# Side-chain swaps in a minibinder against a DUF1871 family protein

The target was a DUF1871 family protein from Planctomycetota, or possibly one domain of it: MSLLSRKDYDKAIKVVTGVIHRWDPYGLLAGGAPQEEFDSEIQSLVAQIPRIDSKTDAAHAVSRIFSSAFEAETFTVKKCRDVGNGLHAALVAAGIIEA

The starting design was a helical minibinder of 74 residues: QSNKEIIREFVREFYRLIRERKKLSPKQKQMLRKMFFKFLKKLMTIDNEEAVKEFVSEMLKLLKEFIRELEKEQ

Co-folded model of the target and the binder:
């Protein structure tokens, strides 16, 4: 692993963490869940970044990962559209993916 | 407002139970996490404070019983 590859991973983790924590599905973090609550889903999202080229790709990634971790009815693609758009925008703004 | 505090205490109690159970496997913890989220989703539909308190009490009892059963399988 190159040093730049490790730094890119750390940056991606921070960006995705910020998006997911602001979204805070079910209000768990606001209710007192530990900061690590969504770490598994965040790591899975980071692993999917190479396959995220569009807002739609981002929404599908969020939907797939959170449906698997929790339940499908709460995390349909439609219900994940806003957080997916935010994820895409954050990744673009951070220079992790192209607009 | 008092329902929000009861819900926060439920969240805190669940994560305390999970943290104390070092022998539970990651798969077992994920099963408990899914169970808890289903309880939490239903709890958020209840607006009567006494019903909220009773639901939380029963759900914590069920979670504790389920944890004991999972630990017996080890």
């Amino acid at each position: 692993m190159s040093l730049l590859s490790r730094k890119d991973y750390d940056k991606a983790i921070k960006v995705v963490t910020g998006v997911i924590h602001r979204w805070d599905p079910y209000g768990l973090l606001a209710g007192g869940a530990p900061q690590e609550e969504f770490d598994s889903e965040i790591q899975s999202l980071v692993a999917q970044i190479p396959r995220i080229d569009s807002k739609t790709d981002a929404a599908h990634a969020v939907s797939r990962i959170f449906s698997s971790a929790f339940e499908a009815e709460t995390f349909t693609v439609k219900k994940c559209r806003d957080v997916g758009n935010g994820l895409h925008a954050a990744l673009v703004a951070a220079g992790i993916i192209e607009a | 407002q008092s329902n929000k505090e009861i819900i926060r205490e439920f969240v805190r109690e669940f994560y305390r139970l999970i943290r104390e159970r070092k022998k539970l496997s990651p798969k077992q913890k994920q099963m408990l996490r899914k169970m808890f989220f289903k309880f939490l989703k239903k709890l958020m539909t209840i607006d009567n404070e006494e019903a909220v308190k009773e639901f939380v009490s029963e759900m914590l009892k069920l979670l504790k019983e389920f944890i004991r059963e999972l630990e017996k399988e080890q």

All structures and binding effects described here were predicted, and none was measured.

The site combined an uncharged stretch from Tyr26 to Pro34, the acidic pair Glu37 and Glu41, and a segment around Phe70. From binder helix 1, Arg8 and Val11 rested on target Gly31, while Tyr15 lay against Ala33 and Pro34 and hydrogen-bonded to Glu37. From helix 2, Arg33 formed salt bridges with the acidic pair, and Phe37 met target Tyr26, Leu28 and Phe70. Binder Gln30, Lys34 and Lys41 added polar links to the Phe70 segment.

Each mutant was made from, and compared with, the best binder so far, called the baseline.

## Val11→Ala, Tyr15→Lys and Arg33→Gln

With Val11→Ala, Tyr15→Lys and Arg33→Gln on the binder, predicted affinity decreased relative to the baseline. No reliable bound structure emerged. The swaps shortened the side chain on target Gly31 and Ala33, removed the ring beside Pro34 and took away the charge facing the acidic pair. Any of these could have mattered, and none was kept.

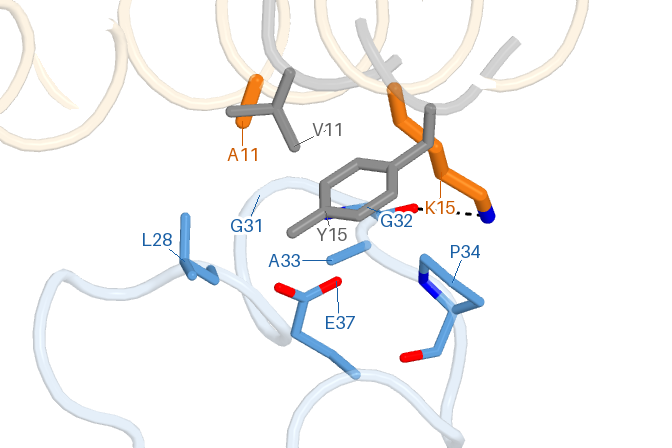
Tyr15→Lys and Val11→Ala, with old side chains in gray, new ones in orange, and target residues including Gly31, Ala33, Pro34 and Glu37 in blue. The close-ups each come from a single predicted structure, whose polar contacts are dashed; some don't hold up in repeat predictions, and the text doesn't count them.

## Arg33→Lys

The Arg33→Lys mutant was predicted to bind the target worse and was set aside. Arginine had paired with target Glu37 and Glu41, bonded to the Glu37 backbone and leaned on Phe70, whereas the mutant could not be placed with confidence. Since lysine is also positive, the position probably needed arginine's reach or its flat guanidinium group, which donates hydrogen bonds in several directions.

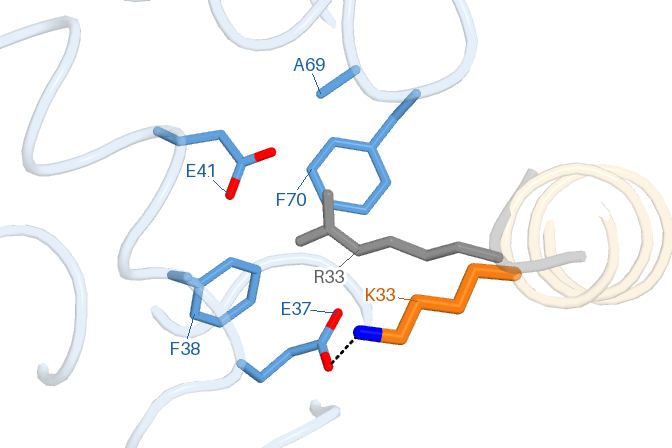
Arg33→Lys beside target Glu37, Glu41 and Phe70.

## Gln30→Glu

Gln30→Glu, when modelled in the baseline, seemed unfavorable to binding and was dropped. The glutamine had hydrogen-bonded to the backbone of target Ala69, and the mutant's contacts remained uncertain. Glutamate has nearly the same shape but cannot donate such a bond, and its negative charge may have been unwelcome at an already acidic site.

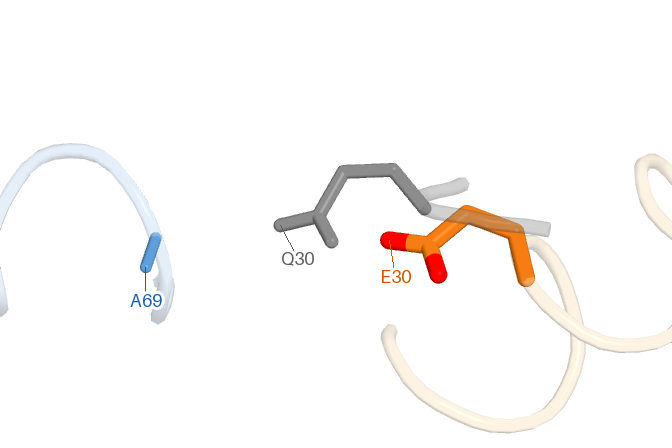
Gln30→Glu next to target Ala69.

## Val11→Ile

In silico, Val11→Ile raised affinity for the target, and the mutant became the baseline. Valine had touched target Gly31 and Ala33, while isoleucine touched Gly31 and Leu28. Glycine leaves its backbone open to close approach, and the extra carbon plausibly improved the nonpolar fit over this stretch.

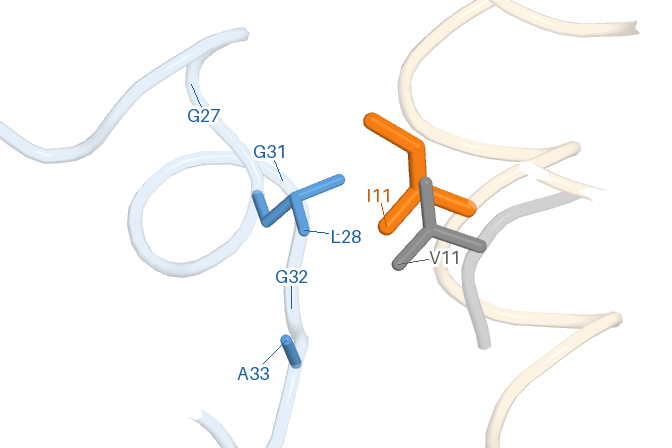
Val11→Ile with target Leu28, Gly31 and Ala33.

## Ser2→Thr, Arg12→Gln and Met44→Arg

The binder next received Ser2→Thr, Arg12→Gln and Met44→Arg; computed affinity increased, and all three were carried forward. Met44 had rested against target Tyr26, and Arg44 instead hydrogen-bonded to that residue's backbone. Position 12 only grazed the target before and after, and position 2 made no lasting contact. Nearby, binder Lys41 gained contact with Tyr26, and binder Phe37 exchanged Leu28 for Glu71. The new hydrogen bond was a possible contributor, but no swap was tested alone.

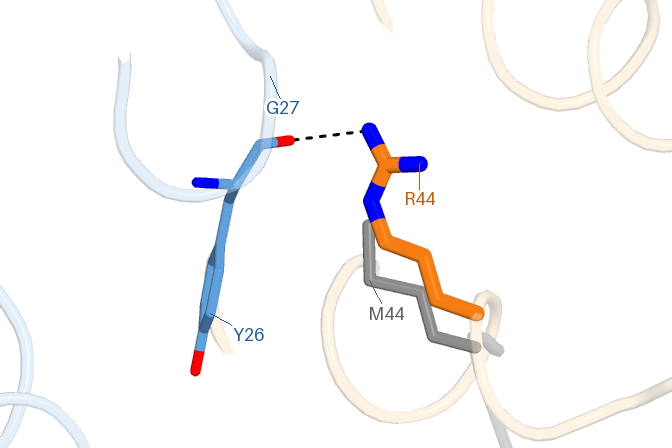
Met44→Arg beside target Tyr26 and Gly27.

## Tyr15→Met

The Tyr15→Met mutant was predicted to bind far worse, so tyrosine stayed. Methionine still lay against target Ala33, Pro34 and Glu37 but made no hydrogen bond to Glu37. The penalty may have reflected the loss of both the hydroxyl and the rigid aromatic ring, a shape that often sits well against proline.

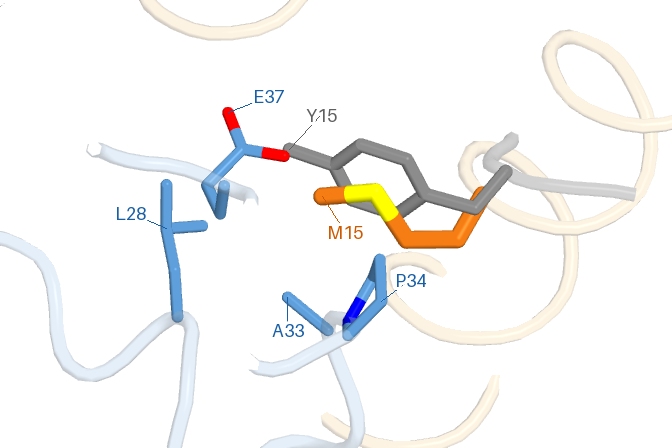
Tyr15→Met with target Ala33, Pro34 and Glu37.

## Arg8→Ile, Arg33→Gln, Lys34→Met and Lys41→Glu

Modelled together in the baseline, Arg8→Ile, Arg33→Gln, Lys34→Met and Lys41→Glu appeared highly unfavorable to binding. The mutant gave no trustworthy complex and was discarded. Binder Arg8 and Lys34 had bonded to the target backbone at Ala30 and Ser68, while Arg33 had engaged the acidic pair and Lys41 had paired with Glu71. Removing three positive charges and reversing another probably spoiled the match to this acidic surface, although the individual costs were not separable.

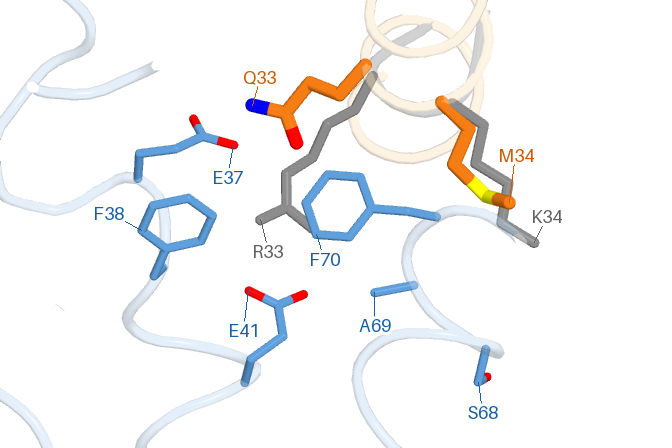
Arg33→Gln and Lys34→Met, with the mutant laid onto the baseline's pose, near target Glu37, Glu41, Ser68 and Phe70.

## Arg8→His, Ile11→Leu, Phe37→Leu and Lys41→Arg

In silico, Arg8→His, Ile11→Leu, Phe37→Leu and Lys41→Arg sharply lowered affinity, and the baseline stood. His8 bonded to the target backbone at Gly31 instead of Ala30. Leu11 touched only Gly31, where isoleucine in this baseline had also covered Gly32 and Ala33.

On helix 2, Leu37 kept target Tyr26 and Phe70 and gained Leu28, but gave up Glu71, Thr74 and Phe75. Arg41 preserved the Glu71 salt bridge while losing Tyr26 and the hydrogen bond to Thr74. Fairly conservative swaps thus altered contacts on both helices, and none could be singled out.

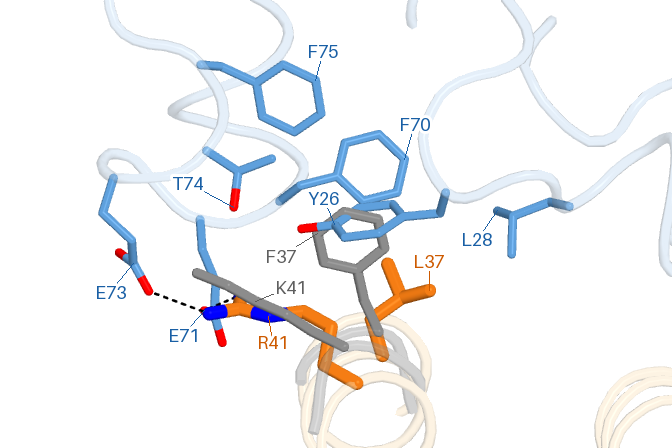
Phe37→Leu and Lys41→Arg among target Tyr26, Leu28, Phe70, Glu71 and Thr74.

## Phe37→Ile

With Phe37→Ile on the binder, predicted affinity increased greatly, and the swap entered the baseline. Phenylalanine had spread across target Tyr26, Phe70, Glu71, Thr74 and Phe75, whereas isoleucine settled on Tyr26, Leu28 and Phe70. The gain came even though binder Gln30 and Lys41 lost their hydrogen bonds to Ala69 and Thr74.

A compact, branched side chain may have suited this hydrophobic patch better than a broad ring. Leucine had reached the same partners in the preceding mutant, so either its different branching or the accompanying swaps presumably made the difference.

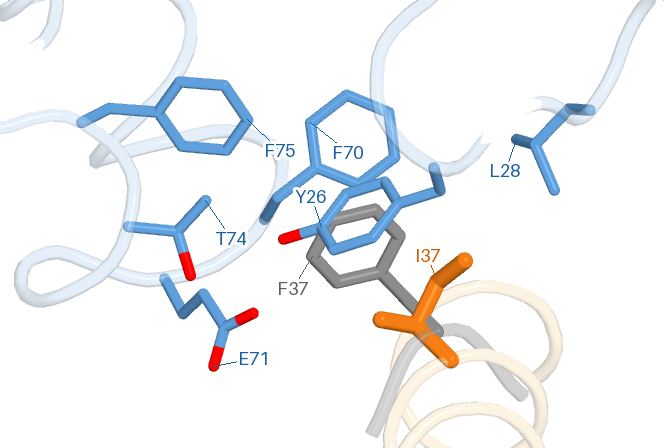
Phe37→Ile with target Tyr26, Leu28, Phe70, Glu71, Thr74 and Phe75.

## Ile11→Met, Gln12→Arg, Ile37→Val and Leu40→Glu

The mutant bearing Ile11→Met, Gln12→Arg, Ile37→Val and Leu40→Glu was computed to bind much worse and was not retained. Its position on the target was unresolved. Valine trimmed the side chain on the hydrophobic patch, and glutamate put a charge where Leu40 had brushed target Tyr26 and Leu28. Both were plausible liabilities, though the two swaps near target Gly31 could also have contributed.

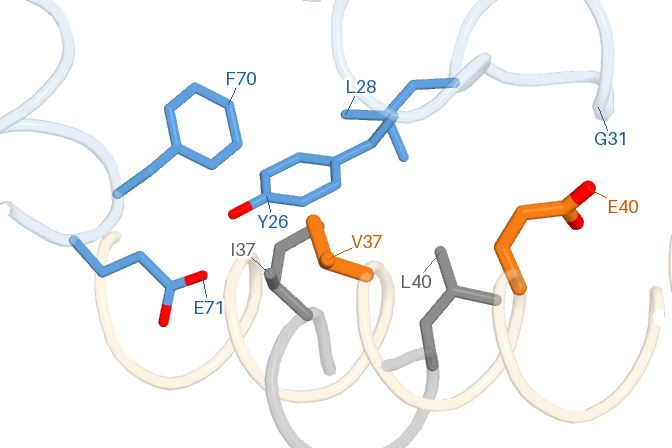
Ile37→Val and Leu40→Glu near target Tyr26, Leu28 and Phe70.

## Glu50→Ala

Glu50→Ala, when placed in the baseline, seemed inconsequential for predicted binding and was not adopted. Neither side chain at this helix 3 position held on to the target. A salt bridge between binder Lys41 and target Glu73 disappeared without evident cost.

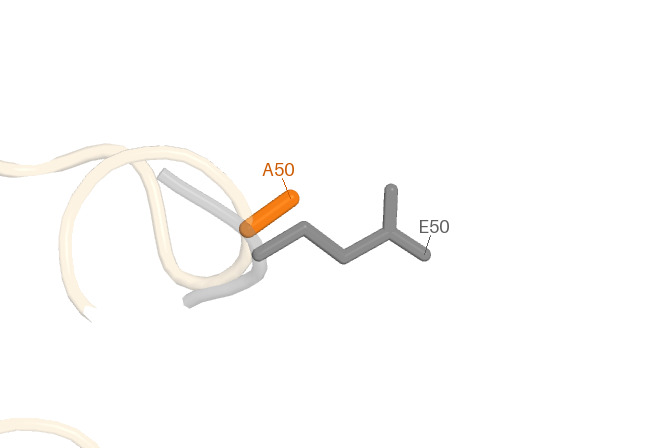
Glu50→Ala, with no target residue close enough to be drawn.

## Ile11→Met, Gln12→Asn, Gln30→Met and Lys34→His

In silico, Ile11→Met, Gln12→Asn, Gln30→Met and Lys34→His left affinity about the same, and the baseline was unchanged. Met11 added target Leu28 to the Gly31 contact, Asn12 remained marginal, and Met30 lost glutamine's light touch on Ser68 and Ala69. His34 bonded to the backbone of Ala69 instead of Ser68, without lysine's packing.

Elsewhere, binder Arg8 left Gly31, and Tyr15 gained Gly32 but lost both its packing and its hydrogen bond with Glu37. Gains may have offset losses, or that bond may have been only part of tyrosine's value.

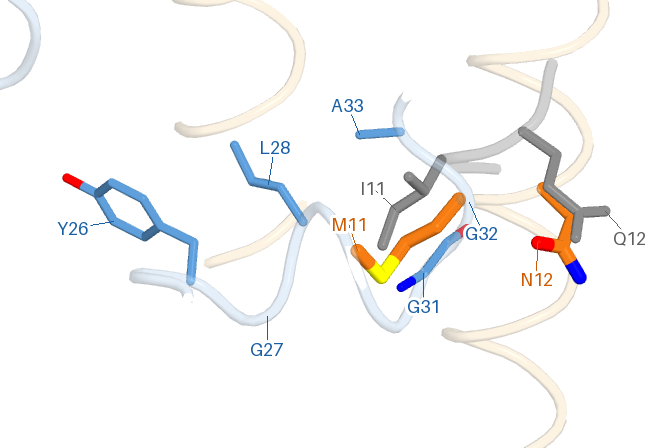
Ile11→Met and Gln12→Asn beside target Leu28, Gly31 and Gly32.

## Arg8→Ala

With Arg8→Ala on the binder, modelled affinity rose above that of the baseline, and the swap was kept. Alanine sat against target Gly31 as arginine had, while binder Gln12 gained a hydrogen bond to the Gly31 backbone and firmer contact with Gly32. A small, helix-favoring residue may have let helix 1 settle more snugly against these glycines.

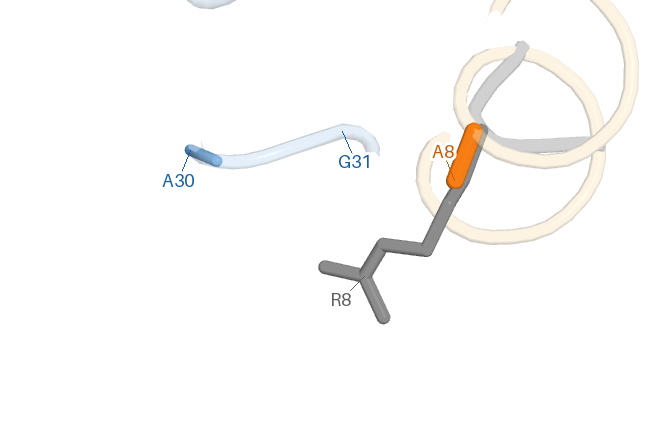
Arg8→Ala next to target Ala30 and Gly31.

## Arg33→Gln

The Arg33→Gln mutant was predicted to bind less well, and arginine remained. Glutamine still touched target Phe70 and hydrogen-bonded to Glu37, but the salt bridges to Glu37 and Glu41 were gone, as was a bond to the Ala69 backbone. Binder Ile37 also lost contact with Phe70. Taken with the lysine mutant, this suggested that both charge and geometry mattered at position 33.

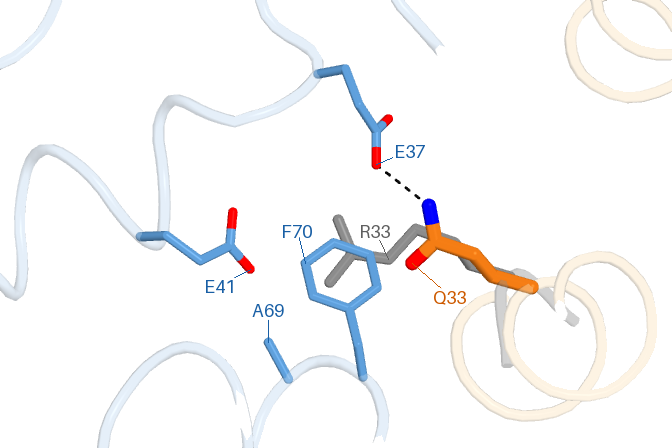
Arg33→Gln with target Glu37, Glu41, Ala69 and Phe70.

## Arg21→His, Phe55→Ala, Val56→Lys and Gln74→Asn

Arg21→His, Phe55→Ala, Val56→Lys and Gln74→Asn, when modelled in the baseline, appeared favorable to binding, and all were adopted. Binder positions 21 and 74 lay in loops and 55 and 56 in helix 3, and none engaged the target steadily before or after. Binder Phe36 gained contact with target Leu28, and Arg33 regained its bond to the Glu37 backbone, while Ala8 and Gln12 lost their packing on Gly31 and Gly32. Any effect was presumably indirect, and the contacts did not clearly explain it.

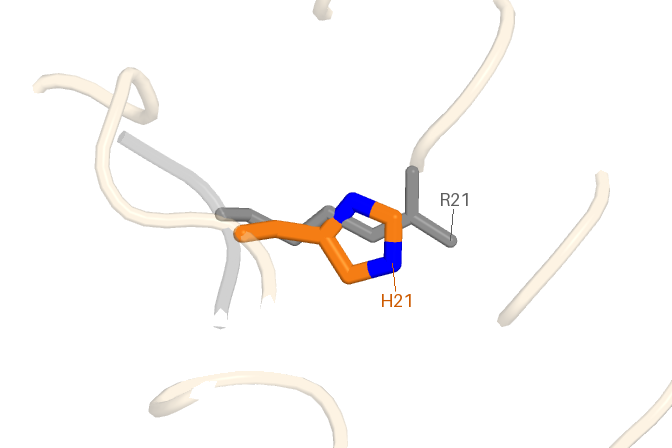
Arg21→His, with no target residue near enough to appear.

## Arg68→Asp

In silico, Arg68→Asp did not appreciably alter affinity, and it was left out. Neither residue at this helix 3 position made a stable contact with the target, which probably explained why a charge reversal was tolerated.

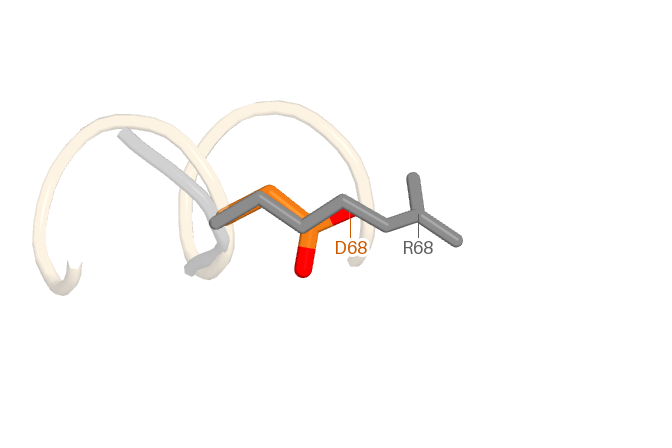
Arg68→Asp, with no target residue within drawing range.

## The final design and what the target favored

The best design was the baseline reached with Arg21→His, Phe55→Ala, Val56→Lys and Gln74→Asn. It also carried Ser2→Thr, Arg8→Ala, Val11→Ile, Arg12→Gln, Phe37→Ile and Met44→Arg. It was predicted to bind far better than the starting design, through a confidently modelled interface.

Its sequence was: QTNKEIIAEFIQEFYRLIREHKKLSPKQKQMLRKMFIKFLKKLRTIDNEEAVKEAKSEMLKLLKEFIRELEKEN

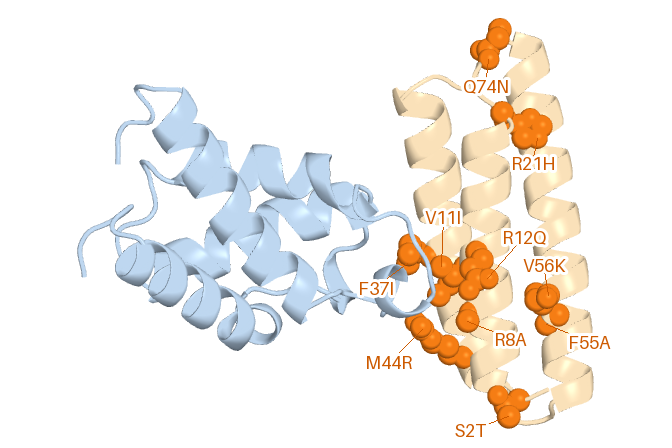
The final complex, with the target in pale blue, the binder in pale orange and the side chains that differ from the start as orange spheres.

On binder helix 2, the predictions favored isoleucine at 37 against target Tyr26, Leu28 and Phe70, and arginine at 33 against Glu37 and Glu41. Around them, binder Lys41 paired with Glu71, Phe36 touched Leu28, and Gln30, Lys34 and Arg44 offered hydrogen bonds to the target backbone, although the separate worth of these contacts was less certain.

On helix 1, they favored tyrosine at 15 against target Ala33, Pro34 and Glu37, with isoleucine at 11 and a small residue at 8 near Gly31, whose backbone bonded to binder Gln12.

The predictions argued against replacing binder Tyr15 with methionine, exchanging Arg33 even for lysine, and placing an acid at position 30. With less certainty, because those swaps came in groups, they also argued against acids at 40 and 41 and against stripping positive charge from the binding face of helix 2.